# Designing a minibinder for an archaeal KH domain protein

The target is a KH domain-containing protein from a Candidatus Bathyarchaeota archaeon.

Target sequence, possibly a single domain of the protein: MERVVNVVREVAYAIVGPNKVKVEHSEGNQTLLITLRAVDRKSAGLLIGKNGRIISAIRVIAQVVGQSVNRTMKVVVEVFTEGNRA

Starting minibinder: SLRAELRKILKEDVDGLSDEELGARLFVYAMAKVIEALRGGESLSDAAARVAGQLSPELKELLRTFVRAFKDANPEFAEELSEVERVLDAQ

Structure prediction before any mutation:
């Protein structure tokens, strides 16, 4: 669990910088939800990328690392803008 | 050797890892390099080709084998992983 979150966090930080995204996670039965909360729409857009290609790559990376920990683990990665505060 | 090359690239001890684990680590490394290039303005296809072309033949084969196995186990990523396979096959 912790390794998956750390890898996703480091990738997200490399894309937008540590001051531009908050990385949270929630664990369920054989499921890990990682939430990337971008501080603004520009940072969220960078994490998503053109045609969603960046977030798709992040999701594959997350699942690769997740299955190295537990073969049945499903990792979900979602990107949100800090929407309540614009 | 393959493991010596991987140890240099990954900057970690790989002696205790299975071939599947080595492939996973190489995949994460390669994808991170592609993502860095995309952030720098390079197109996806150019970045993927360049990163794949920088891998030795042995590393490319390790990566190809991993991607094929991972795609078979994770059909929801089939489109993304098929694109990766096409890039590896072209290099």
């Amino acid at each position: 669990m912790e390794r998956v979150v750390n890898v996703v966090r480091e990738v997200a930080y490399a894309i937008v910088g540590p001051n531009k995204v908050k990385v949270e996670h929630s664990e369920g039965n054989q499921t890990l939800l990682i939430t990337l909360r971008a501080v603004d729409r520009k940072s969220a857009g960078l994490l998503i990328g053109k045609n969603g290609r960046i977030i798709s790559a992040i999701r594959v990376i997350a699942q690769v690392v997740g299955q190295s920990v537990n073969r049945t683990m499903k990792v979900v990665v979602e990107v949100f803008t800090e929407g309540n505060r614009a | 050797s393959l493991r010596a090359e991987l140890r240099k690239i990954l900057k970690e001890d790989v002696d205790g890892l299975s071939d599947e684990e080595l492939g996973a680590r190489l995949f994460v490394y390669a994808m991170a390099k592609v993502i860095e290039a995309l952030r720098g303005g390079e197109s996806l296809s150019d970045a993927a080709a360049r990163v794949a072309g920088q891998l030795s033949p042995e590393l490319k084969e390790l990566l190809r084998t991993f991607v094929r196995a991972f795609k078979d186990a994770n059909p929801e990523f089939a489109e993304e992983l098929s694109e990766v396979e096409r890039v590896l096959d072209a290099q």

All structures and effects on binding here are computed predictions, best read as plausible guesses rather than measurements.

## Helices 2 and 3

The first design makes two mutations in the binder, L38M and L44Q, and comes out ahead of the start in the prediction. On helix 3, L44 only rests against target R53, whereas Q44 also hydrogen-bonds to it. On helix 2, L38 sits against target I54, while M38 just grazes R53 and I54. Binder E80 also gains a hydrogen bond to target S56.

A polar partner plausibly suits the arginine better than leucine does, though neither mutation is tested alone. Both carry forward into the running best.

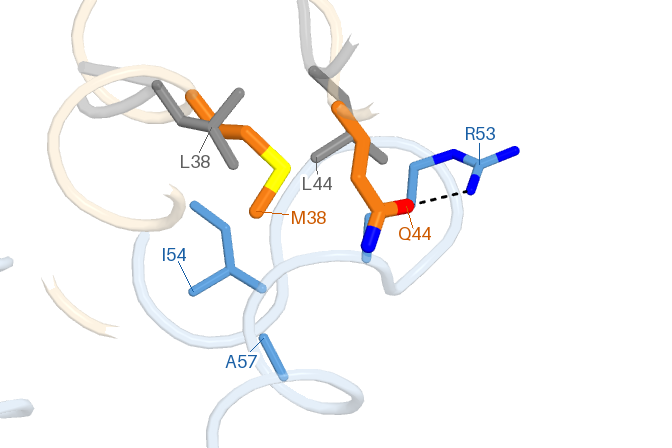
L44Q and L38M beside target R53, I54 and A57, with old side chains in gray, new ones in orange and target residues in blue. Throughout, dashed lines are the polar contacts of just the one model drawn; the text counts only contacts that most of the models share.

E20R, on helix 2, ranks far worse than the running best. The glutamate forms a salt bridge with target R71, and the mutation puts a positive charge near that same arginine. Turning attraction into repulsion is the likely cost, and E20 stays.

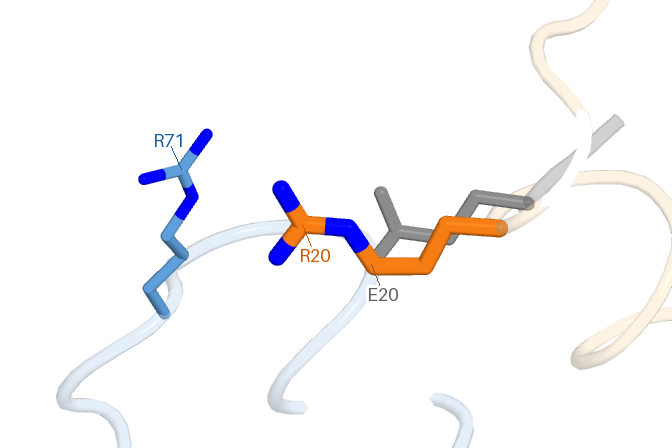
E20R beside target R71.

With R39A, further along helix 2, the design ranks better. R39 hydrogen-bonds to the backbone of target I15 and lies against I15 and I54. Alanine keeps only the nonpolar contact with I15, but binder I35 now reaches target V11 and I58. Removing a long, charged side chain may let the helix settle onto this hydrophobic patch. A39 joins the running best.

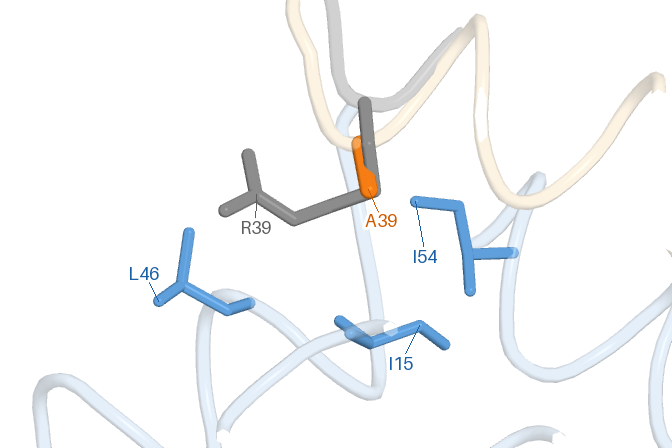
R39A with target I15, L46 and I54.

Pairing A24T with E36I leaves the ranking about where it was. A24 brushes target V64, and threonine adds only a faint touch on S68. Binder position 36 meets target A14 as either glutamate or isoleucine. The contacts of helix 2 hardly change, and neither mutation is kept.

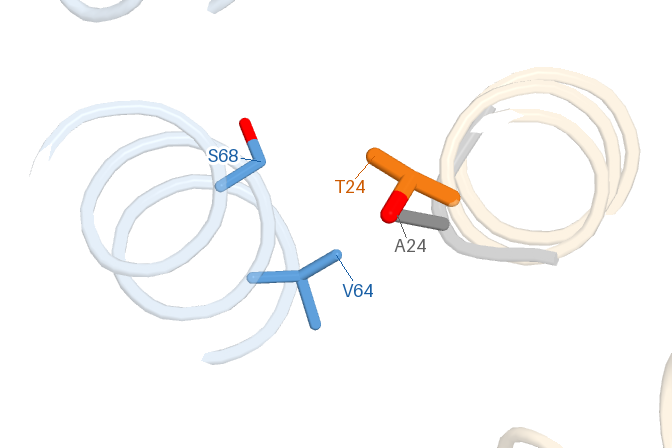
A24T with target V64 and S68.

## The hydrophobic center

F70H, on helix 4, comes out behind in the prediction. F70 covers target Q63 and V64, while histidine holds only V64. Contact with target I61 also passes from binder V28 to F27. The smaller, more polar ring seems a poorer cover for this surface, so the running best keeps F70.

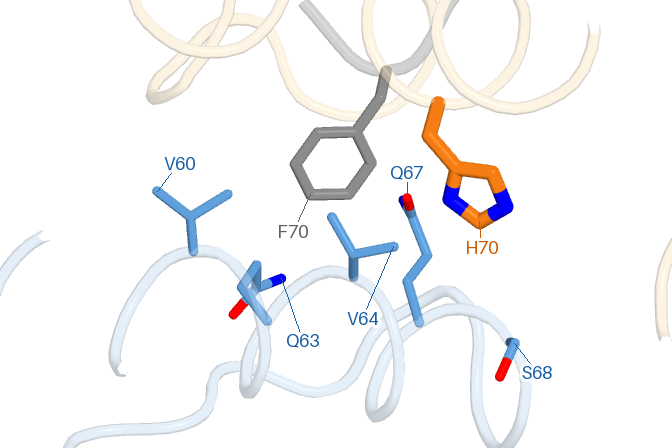
F70H with target V60, Q63, V64, Q67 and S68.

The next design combines V28I, F66V, F70W and L81I, and it ranks far worse. In the running best, V28 meets target I61, F66 and F70 converge on target V64, and L81 on helix 5 skims target V60. The mutated binder cannot be placed reliably on the target, so there are no new contacts to read. All four side chains remain hydrophobic, which suggests that shape matters too, but no single mutation can be blamed. None is kept.

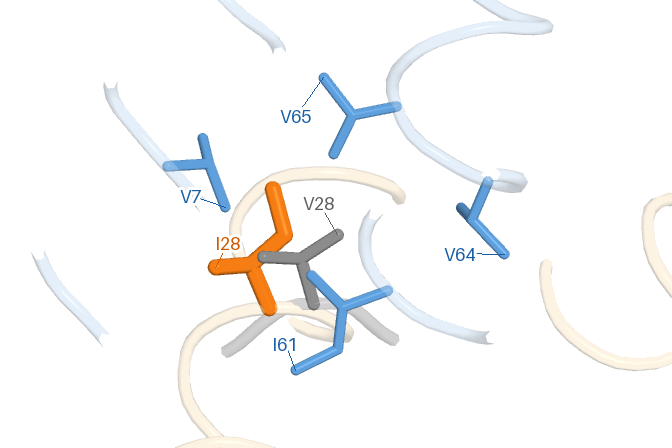
V28I with target V7, I61, V64 and V65.

## Around the rim and along helix 2

Q44D ranks about level with the running best. The hydrogen bond to target R53 becomes a salt bridge, and binder E83 also pairs with that arginine. Charged groups give up favorable interactions with water when they pair, which may explain why a neutral hydrogen bond serves as well. Q44 is retained.

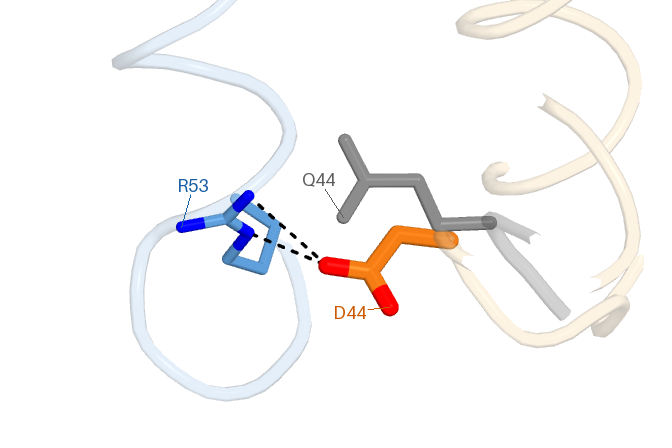
Q44D beside target R53.

A24V and I35V together also make little difference to the ranking. V24 fits more closely against target V64 and S68 than alanine does. Meanwhile, I35 touches target V11, I15, A57 and I58, and the shorter V35 reaches only I15. Elsewhere, binder E21 gains a salt bridge to target R3, and binder E80 meets target V60. Gains and losses may cancel, and the running best is unchanged.

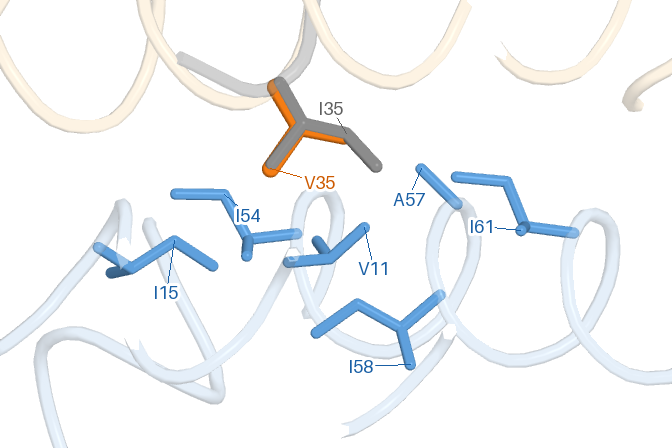
I35V with target V11, I15, I54, A57, I58 and I61.

A design with N74L and F77Y, both in the loop after helix 4, comes out far behind in the prediction. N74 hydrogen-bonds to target Q67, and F77 lies across target R59, V60 and Q63. After the mutations, the prediction finds no dependable arrangement of the two proteins. Leucine cannot make the side-chain hydrogen bond, and tyrosine's hydroxyl may be hard to accommodate, but their effects cannot be separated. The loop stays as it was.

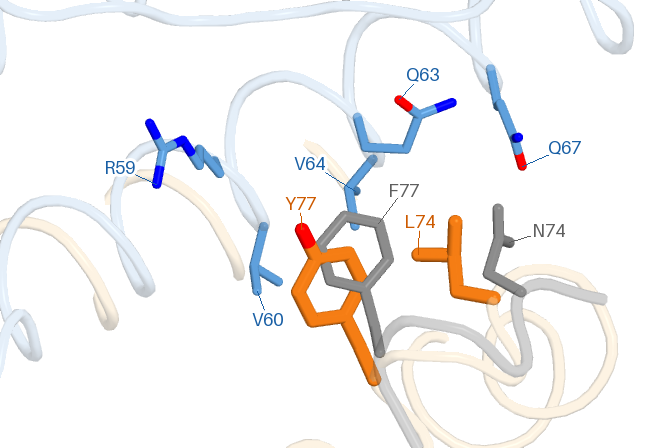
F77Y and N74L with target R59, V60, Q63, V64 and Q67.

Combining I35V, G40A, Q44S and V67A gives a design that ranks better. V35 again keeps only target I15, and serine preserves the hydrogen bond to target R53. Binder positions 40 and 67 make no lasting contact with the target before or after. Elsewhere, binder V28 leaves target I61 and gains V64, while binder E80 and L81 close onto target V60.

Alanine favors a helix more than glycine does, and the smaller side chains at the other positions may let the binder shift its seat. The credit belongs to the group, and all four mutations enter the running best.

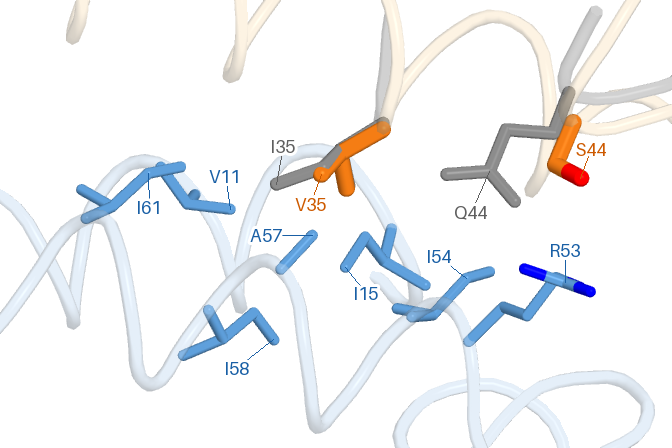
I35V and Q44S with target residues including V11, I15, R53, A57 and I58.

## The surface around target V64

V28T, on helix 2, ranks about the same as the new running best. Valine touches target V64 and V65, whereas the similarly shaped but more polar threonine keeps only V65. Binder E36 picks up contact with target A14. The swap appears tolerated, but is not carried forward.

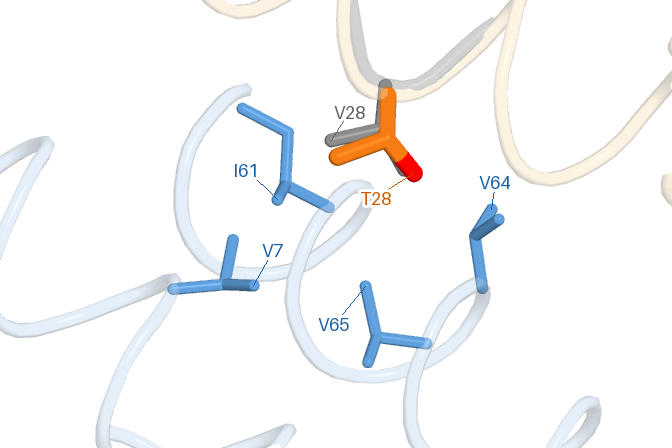
V28T with target V7, I61, V64 and V65.

Together, E20R and F70H put the design far behind in the prediction. E20 has no steady target partner in this running best, yet R20 again lands against the like charge of target R71. H70 loses target Q63, binder V28 lets go of target V64, and binder L81 comes off target V60. Each mutation ranked worse alone in an earlier design, so both probably contribute. Neither is kept.

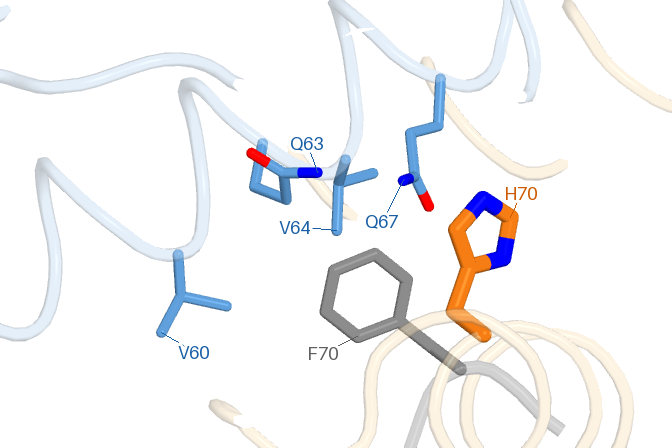
F70H with target V60, Q63, V64 and Q67.

The design carrying V28W, M31L, A32I and N74T ranks worse. On helix 2, W28 keeps target V64 and V65, L31 adds target V60 to methionine's A57 and I61, and I32 presses on target V11 and I61, which alanine only skims. Binder F70 also reaches target Q67, and binder E80 hydrogen-bonds to target S56.

In the loop, however, T74 loses the hydrogen bond to target Q67, and binder L81 leaves target V60. Those losses may outweigh the gains, or the added bulk may change how the binder sits. The set is dropped.

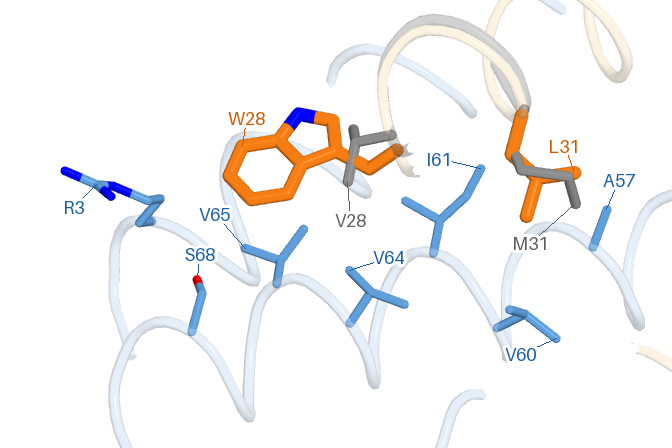
V28W and M31L with target residues including A57, V60, I61, V64 and V65.

F70H with Q91M ranks far worse. Histidine now only grazes target V64 and Q67, in place of phenylalanine's close fit on Q63 and V64. Binder V28 again loses target V64, and binder L81 loses target V60. Position 91, at the binder's C-terminus, makes no steady target contact as either residue, so F70H is the likelier cause. Both mutations are discarded.

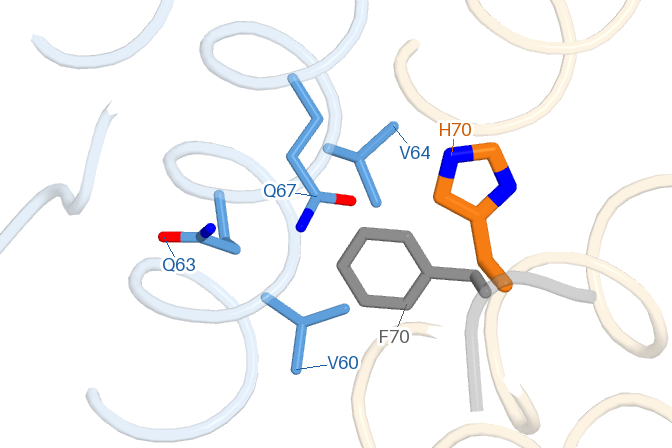
F70H beside target V60, Q63, V64 and Q67.

A design with V28T, Y29H, S45E and F70Y comes out behind in the prediction. Y70 keeps phenylalanine's contacts and adds hydrogen bonds to target Q67 and to the backbone of target Q63 and V64. T28 again holds only target V65, while binder positions 29 and 45 have no steady target partners. Binder M38 loses target R53, and binder L81 loses target V60.

Making room for the hydroxyl may disturb the fit elsewhere, although the other mutations could also be responsible. The running best stands.

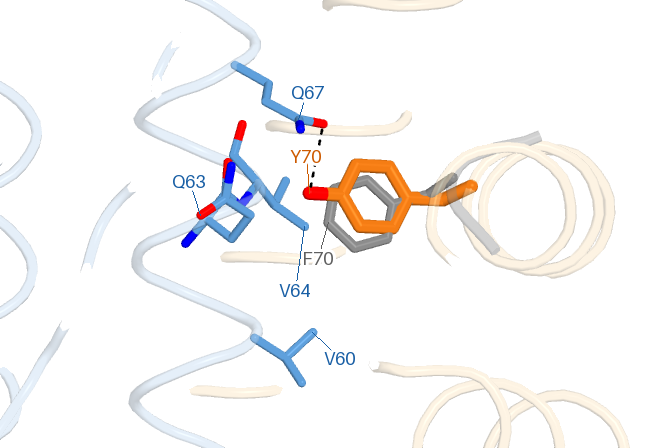
F70Y with target V60, Q63, V64 and Q67.

V28T with K33R leaves the ranking essentially unchanged. T28 gives up target V64 as before, and binder position 33 makes no lasting target contact as lysine or arginine. Binder R25 and E36 gain contact with target R3 and A14, respectively. The result resembles V28T alone, and neither mutation is adopted.

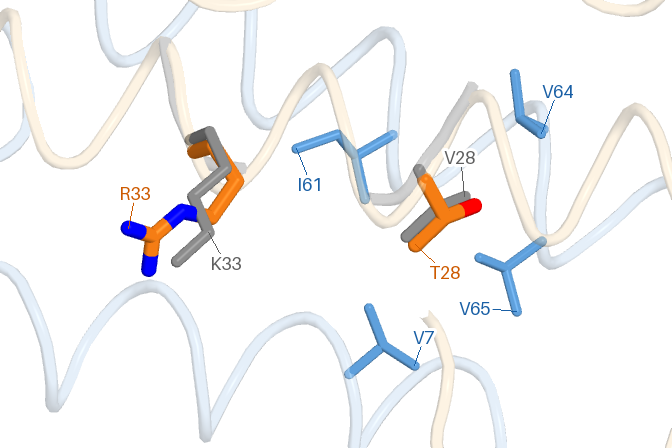
V28T and K33R with target V7, I61, V64 and V65.

## The whole interface

The best design overall carries I35V, L38M, R39A, G40A, L44S and V67A. It ranks far better than the start, and its interface is predicted with confidence.

Final sequence: SLRAELRKILKEDVDGLSDEELGARLFVYAMAKVVEAMAAGESSSDAAARVAGQLSPELKELLRTFARAFKDANPEFAEELSEVERVLDAQ

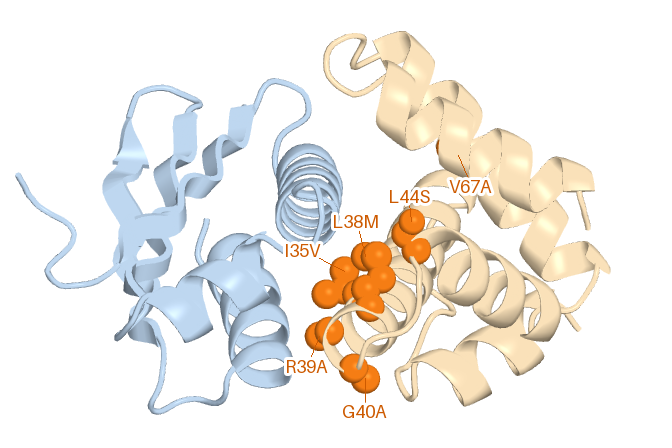
The final complex, with the target in pale blue, the binder in pale orange and side chains that differ from the start as orange spheres.

The predictions favor a hydrophobic face laid over target A57, V60, I61, V64 and V65. Binder F27, V28, M31, F66, F70, F77 and L81 supply it. The clearest preference is for phenylalanine at binder position 70, since every design that replaces it ranks worse or far worse. Position 28 accepts either valine or threonine.

Next to target I15, the predictions favor alanine over arginine at binder position 39 and accept valine or isoleucine at 35, with binder M38 covering target R53 and I54 nearby. The higher-ranking designs offer target R53 a polar partner at binder position 44, where a negative charge brings no clear gain. They also keep binder N74 hydrogen-bonded to target Q67.

The predictions disfavor a positive charge at binder position 20, near target R71, along with the combined mutations tried in the hydrophobic center and the loop. Added bulk or extra hydrogen bonds do not reliably improve predicted binding to this target, so each needs weighing against the contacts it displaces.